# Design review: a minibinder against cyclohexadienyl dehydratase

The target was a cyclohexadienyl dehydratase from Gammaproteobacteria, possibly a single domain of it.

Target sequence: MPDLLADRCEIAVGGISVTLQRQRQASFSAVLDVDGKIPLVRCADQARYRTLAQLNRPEVRLIEPPGGTNEAFARRELPRANLRLFADNTIIFQELLDNRADVMITDASEALYQQDRLPGLCAIAPEQPLQYAEKAFLLPRDDPAWKAYVDQWLHLSKASRDYARIVERWRSMHTSDVGGP

Starting binder, 64 residues: MDDDDDDEYELRFRKNGRVFIVRRKNLSEILEVILEVDVDYLFTNNRDDRDPPRVVVVVIQKED

The starting binder laid its second helix across a largely hydrophobic site, formed by the target's helical Tyr149, Trp153, Ile166 and Trp170 and its nearby Ile11, Val13 and Phe137. A loop and the binder's third strand followed that helix.

All structures and binding outcomes here were computed, not measured. Each design was compared with the baseline, the best design up to that point. Changed residues belong to the binder, and the residues they contact belong to the target.

## 1. Leu42→His, Asn46→Trp

Leu42, in the helix, had rested on Gly15, while Asn46, in the loop, had grazed Pro65, Asn89 and Glu110. Introducing histidine and tryptophan brought a steep decline in predicted binding. No reliable pose emerged, so any crowding by the bulky indole remained conjecture.

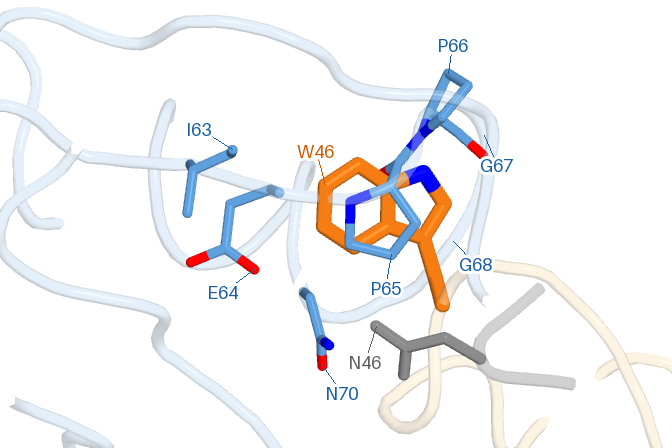
Asn46→Trp overlaid on the earlier pose near target Pro65, Pro66 and Asn70, with the old side chain gray, the new one orange and target residues blue. In every panel, a dashed line is a polar contact in that particular model; the text counts only contacts that most of the models share.

## 2. Leu27→Tyr, Leu35→Glu, Asp38→Phe, Tyr41→Phe

Along the helix, Leu27 had touched Leu5, Trp146 and Tyr149, and Leu35 had sat against Trp153, Tyr163 and Ile166. Asp38 had hydrogen-bonded to the Gly14 and Gly15 backbone, and Tyr41 had covered Gly14.

The changes seemed to diminish predicted affinity sharply, and the binder could not be placed with confidence. Burying a charge at position 35 was a plausible cost, though untested alone.

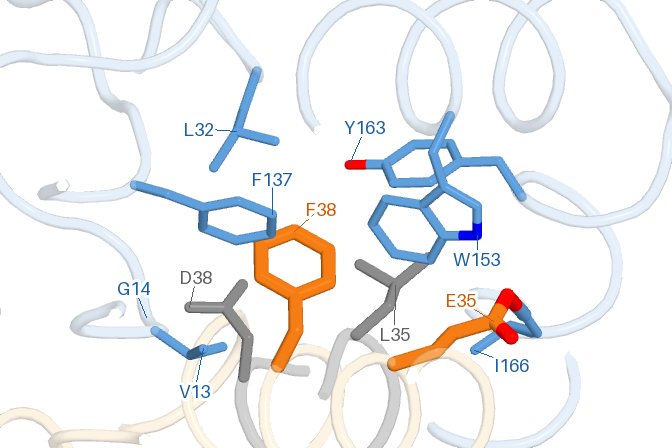
Asp38→Phe and Leu35→Glu with target Val13, Phe137, Trp153 and Ile166.

## 3. Asp38→Tyr, Asn45→Asp, Val58→Ile, Ile60→Val

Besides its backbone bonds, Asp38 had lain against Val13 and Phe137, and Asn45 had hydrogen-bonded to Asn89. In the third strand, Val58 had skimmed Arg8 through Glu10, and Ile60 had leaned on Arg8.

These changes yielded a tighter binder in the model, which became the baseline. Tyr38 packed against Val13, Gly14, Leu32 and Phe137 and hydrogen-bonded to Asp33, while Asp45 made no lasting contact. Ile58 and Val60 paired backbone to backbone with Ile11 and Cys9, and binder Asp48 gained a salt bridge to Lys37. The ring's fit to a nonpolar patch and the strand pairing may both have helped.

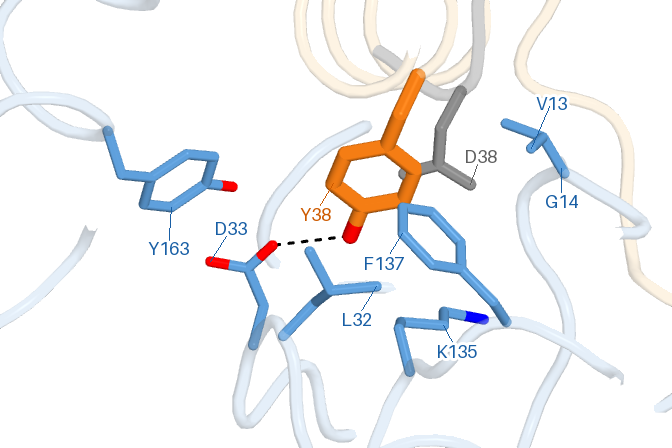
Asp38→Tyr among target Val13, Leu32, Asp33 and Phe137.

## 4. Leu27→Glu, Glu32→Arg, Glu36→Ile, Val60→Ala

Leu27 had contacted Leu5 and Tyr149, Glu32 had touched Ile166, and Glu36 had formed a salt bridge with Arg169. Val60 had paired with Cys9 and packed against Trp146.

Together, the replacements produced a large drop in predicted binding. Glu27 put a charge against Trp146 and Tyr149, Arg32 lay on Trp153, Ile36 traded the salt bridge for Ile166, and Ala60 disengaged. Both the misplaced charge and the lost pairings could have contributed.

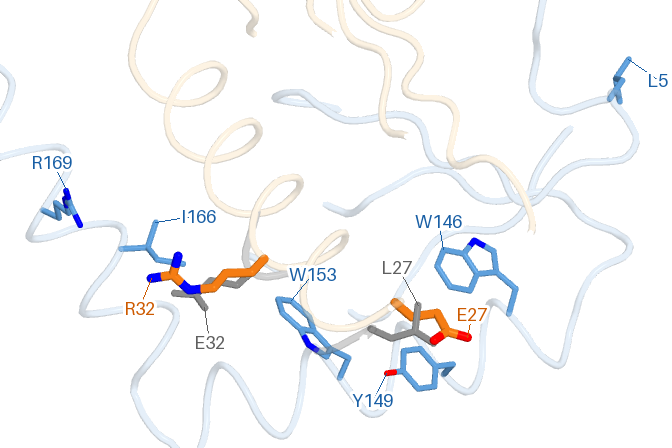
Leu27→Glu and Glu32→Arg near target Trp146, Tyr149, Trp153 and Ile166.

## 5. Asp40→Thr, Asp49→Pro

Asp40, in the helix, had hydrogen-bonded to Trp170. Asp49, in the loop, had bonded to Ser17, formed a salt bridge with Arg22 and paired its backbone with Thr69.

The pair seemed to diminish modelled affinity greatly. Thr40 kept its hydrogen bond, but Pro49 lost steady contact and binder Asp48 left Lys37. Proline has neither a charge nor a backbone NH, which made the loop the likelier cause.

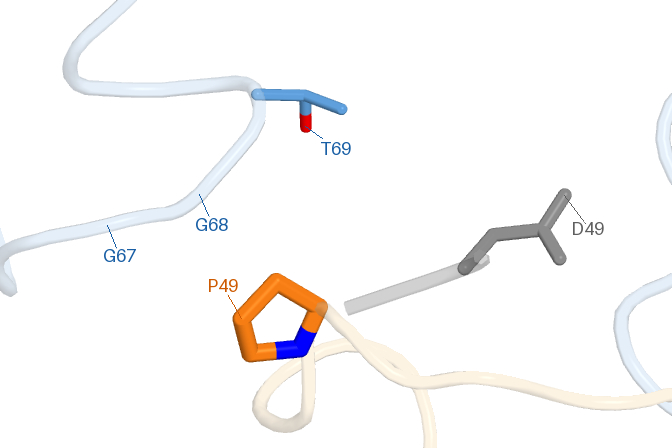
Asp49→Pro near target Gly67, Gly68 and Thr69, with the old binder overlaid on the new pose.

## 6. Arg14→Glu, Ser28→Ala, Asp48→Arg, Asp49→Pro

Arg14, in the first strand, had made no stable contact, and Ser28, in the helix, had hydrogen-bonded to Trp153. Asp48 had engaged Lys37, Thr69 and Asn70, beside Asp49's bonds to Ser17 and Arg22.

The result was predicted to be a far looser binder. Glu14 stayed clear of the target, Ala28 lost the hydrogen bond, and Arg48 and Pro49 made only glancing contacts. Removing both acids probably unseated the loop from its basic partners.

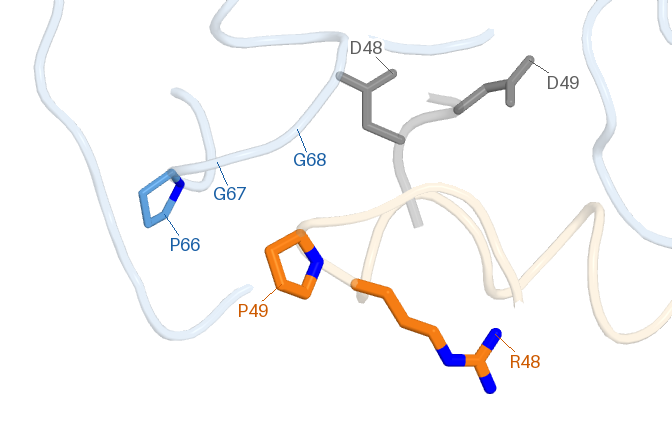
Asp48→Arg and Asp49→Pro near target Pro66, Gly67 and Gly68, with the old binder overlaid on the new pose.

## 7. Ser28→Met, Asp51→Tyr

Ser28 had bonded to Trp153, and Asp51, in the loop, had formed a salt bridge with Arg22. With methionine and tyrosine came a decline in predicted binding. Met28 only brushed Tyr149 and Trp153, and Tyr51 found no steady partner. The added bulk apparently did not repay the lost polar bonds.

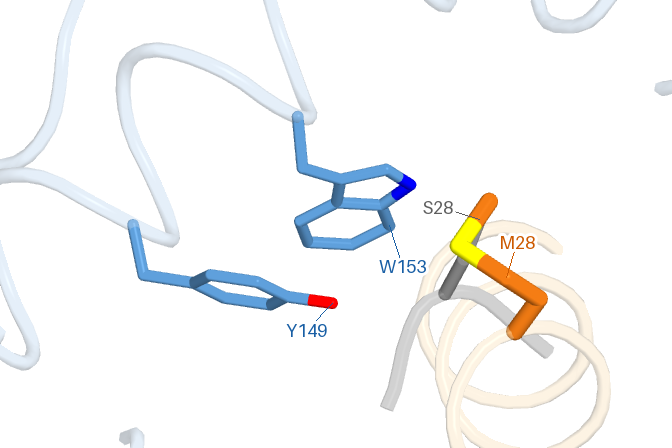
Ser28→Met beside target Tyr149 and Trp153.

## 8. Leu35→Ala, Glu36→Leu, Asp48→Tyr, Asp51→Asn

Leu35 had packed against Trp153, Tyr163 and Ile166. Glu36, Asp48 and Asp51 had paired with Arg169, Lys37 and Arg22, respectively.

This set seemed to diminish computed affinity. Ala35 no longer reached Tyr163, Leu36 lay on Ile166 and Trp170, Tyr48 moved to Asn89, and Asn51 let go. The new packing likely fell short of replacing the salt bridges.

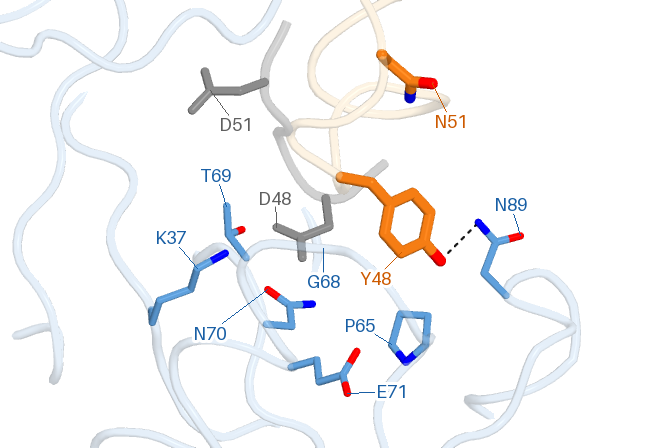
Asp48→Tyr and Asp51→Asn with target Lys37, Thr69, Asn70 and Asn89.

## 9. Glu36→Trp, Asp40→Phe, Arg47→Gln, Asp49→Ser

Glu36 and Asp40 had bonded to Arg169 and Trp170. In the loop, Arg47 had rested on Asn89, and Asp49 had held Ser17, Arg22 and Thr69.

Applied to the baseline, the changes gave a much looser modelled binder. Trp36 packed on Ile166, Arg169 and Trp170, but the other new residues scarcely met the target. Aromatic surface again seemed a poor substitute for polar pairing.

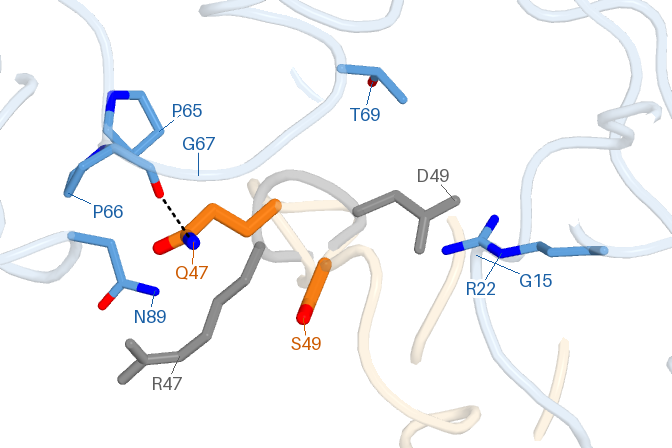
Asp49→Ser and Arg47→Gln with target Arg22, Gly67, Thr69 and Asn89.

## 10. Leu35→Phe, Phe43→Leu, Asn46→Ala, Asp48→Asn

Leu35 had occupied the Trp153 patch, and Phe43, also helical, had spanned Ser109, Tyr113 and Trp170. Asn46 had touched Glu110, and Asp48 had engaged Lys37 and Thr69.

Introducing these changes caused a severe fall in predicted binding. Phe35 kept the leucine's partners and added Leu32, but Leu43 lost Ser109 and Tyr113, Ala46 barely reached Glu110, and Asn48 detached. Binder Asp40 and Thr44 also lost their contacts with Trp170, suggesting that this end of the helix had loosened.

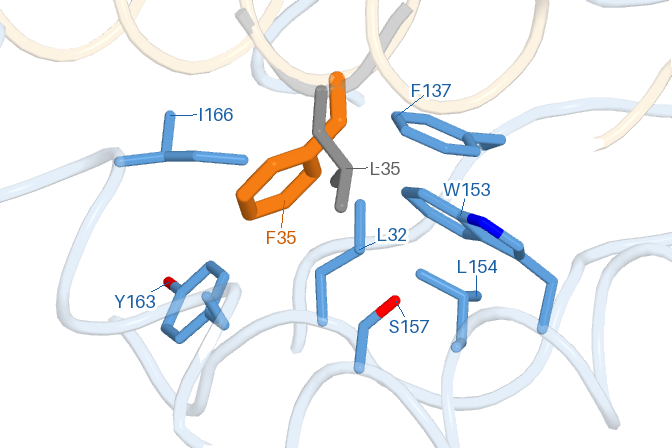
Leu35→Phe among target Leu32, Trp153, Tyr163 and Ile166.

## 11. Arg47→Thr, Pro53→Trp

These loop residues had packed against Asn89 and Arg22, respectively. Replacing them appeared to weaken predicted affinity. Thr47 hardly reached Asn89, and Trp53 settled on Leu138. Losing proline's rigidity may have altered the loop, although the contacts gave no clear explanation.

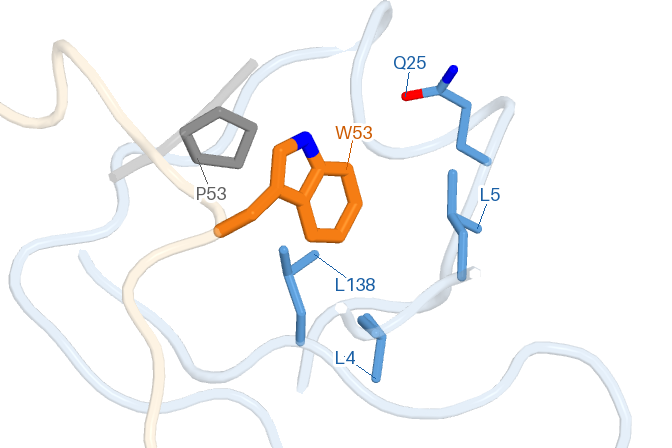
Pro53→Trp near target Leu5, Gln25 and Leu138, with the old binder overlaid on the new pose.

## 12. Ser28→Pro, Asp49→Glu

Ser28 had bonded to Trp153, and Asp49 to Ser17, Arg22 and Thr69. The substitutions yielded a far looser binder in the model, and the pose shifted. Pro28 merely skimmed Tyr149 and Trp153, and Glu49 only grazed Gly15. Charge alone may not have sufficed at position 49, though the helical proline confounded that reading.

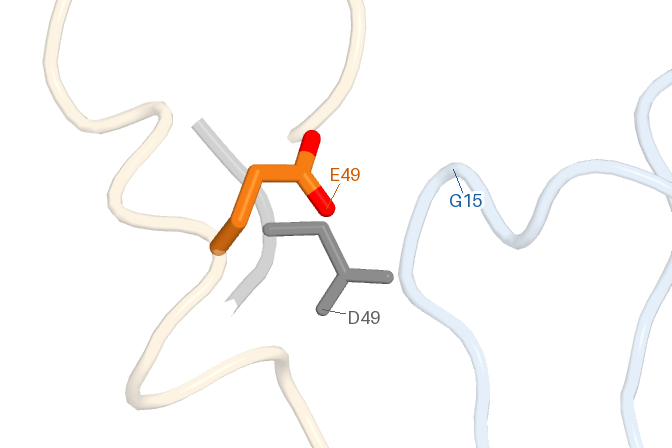
Asp49→Glu near target Gly15, with the old binder overlaid on the new pose.

## 13. Glu36→Gln, Asp40→Glu

Glu36 had paired with Arg169, and Asp40 with Trp170. Making these conservative swaps brought a large decline in predicted binding. Both new side chains barely met their partners. Glutamine lacked the charge for a salt bridge, and glutamate was perhaps too long to align with the indole NH.

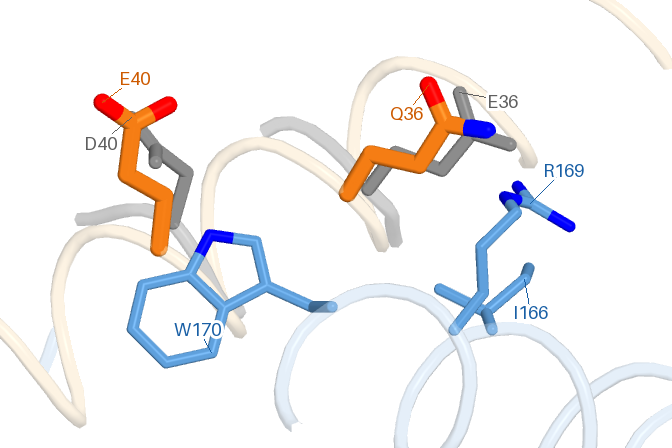
Glu36→Gln and Asp40→Glu facing target Ile166, Arg169 and Trp170.

## 14. Ile34→Val, Val39→Leu

In the helix, Ile34 had packed against Ile11 and Phe137, and Val39 against Val167 and Trp170. The pair seemed to enhance predicted affinity, and this design became the baseline.

Both positions kept their partners. Elsewhere, binder Leu31 gained Trp146 and binder Val37 regained Val13, while binder Asp48 lost its salt bridge. Redistributed bulk, or leucine's greater helical preference, may have seated the helix better.

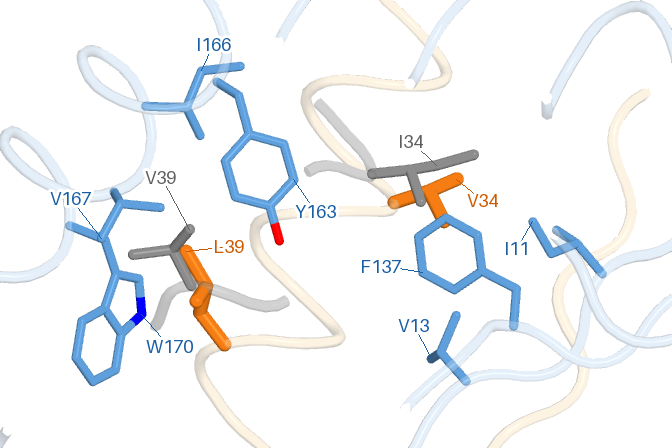
Ile34→Val and Val39→Leu with target Ile11, Phe137, Val167 and Trp170.

## 15. Phe43→Tyr, Arg54→Gly, Val57→Ser, Lys62→His

Phe43 had spanned Ser109, Tyr113 and Trp170. Arg54, in the loop, and Val57, in the strand, had only brushed the target. At the strand's end, Lys62 had formed a salt bridge with Asp3 and paired its backbone with Asp7.

These changes made a looser binder by prediction. Tyr43 kept the same partners, Gly54 remained marginal and Ser57 touched Cys9. His62 and its binder neighbor Gln61 both lost their hold on Asp7, suggesting a frayed strand end.

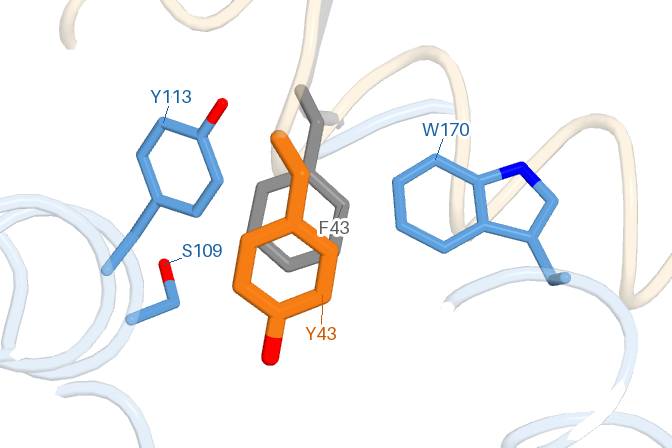
Phe43→Tyr against target Ser109, Tyr113 and Trp170.

## What the predictions favored

Design 14 was the best overall, with a confidently modelled interface and far better predicted binding than the start. It carried Asp38→Tyr, Asn45→Asp, Val58→Ile and Ile60→Val, plus Ile34→Val and Val39→Leu.

Final binder: MDDDDDDEYELRFRKNGRVFIVRRKNLSEILEVVLEVYLDYLFTDNRDDRDPPRVVVIVVQKED

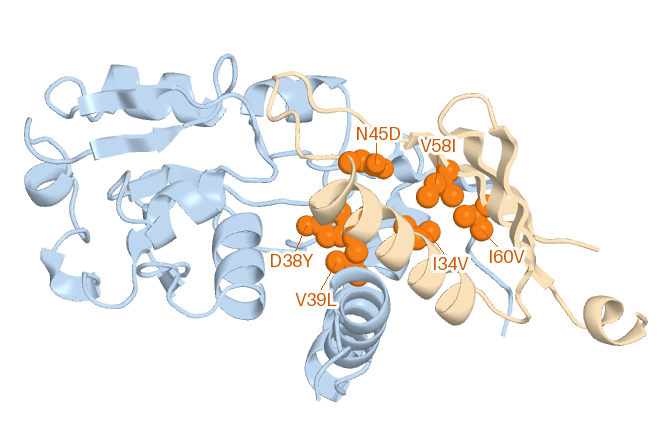
The final complex, with the target pale blue, the binder pale orange and side chains that differ from the start as orange spheres.

No change was tested alone, so these preferences were inferred from combinations. The predictions favored aliphatic side chains at binder positions 27, 31, 34, 35 and 39, covering the target's Trp146, Tyr149, Trp153, Ile11 and Trp170. They also favored tyrosine at 38, between target Phe137 and Asp33, and an aromatic ring at 43 against Tyr113. The binder's third strand paired with the target from Asp7 to Val13, with β-branched residues at 58 and 60 and lysine at 62.

Around that core, the better designs kept the binder's Ser28 for Trp153, Glu36 for Arg169, Asp40 for Trp170, Asp49 for Thr69 and Asp51 for Arg22. The salt bridge from binder Asp48 appeared dispensable, although every design replacing that residue fared worse. The predictions argued against charges at 27 or 35, proline at 28 or 49, and exchanging the paired acids for neutral or longer side chains.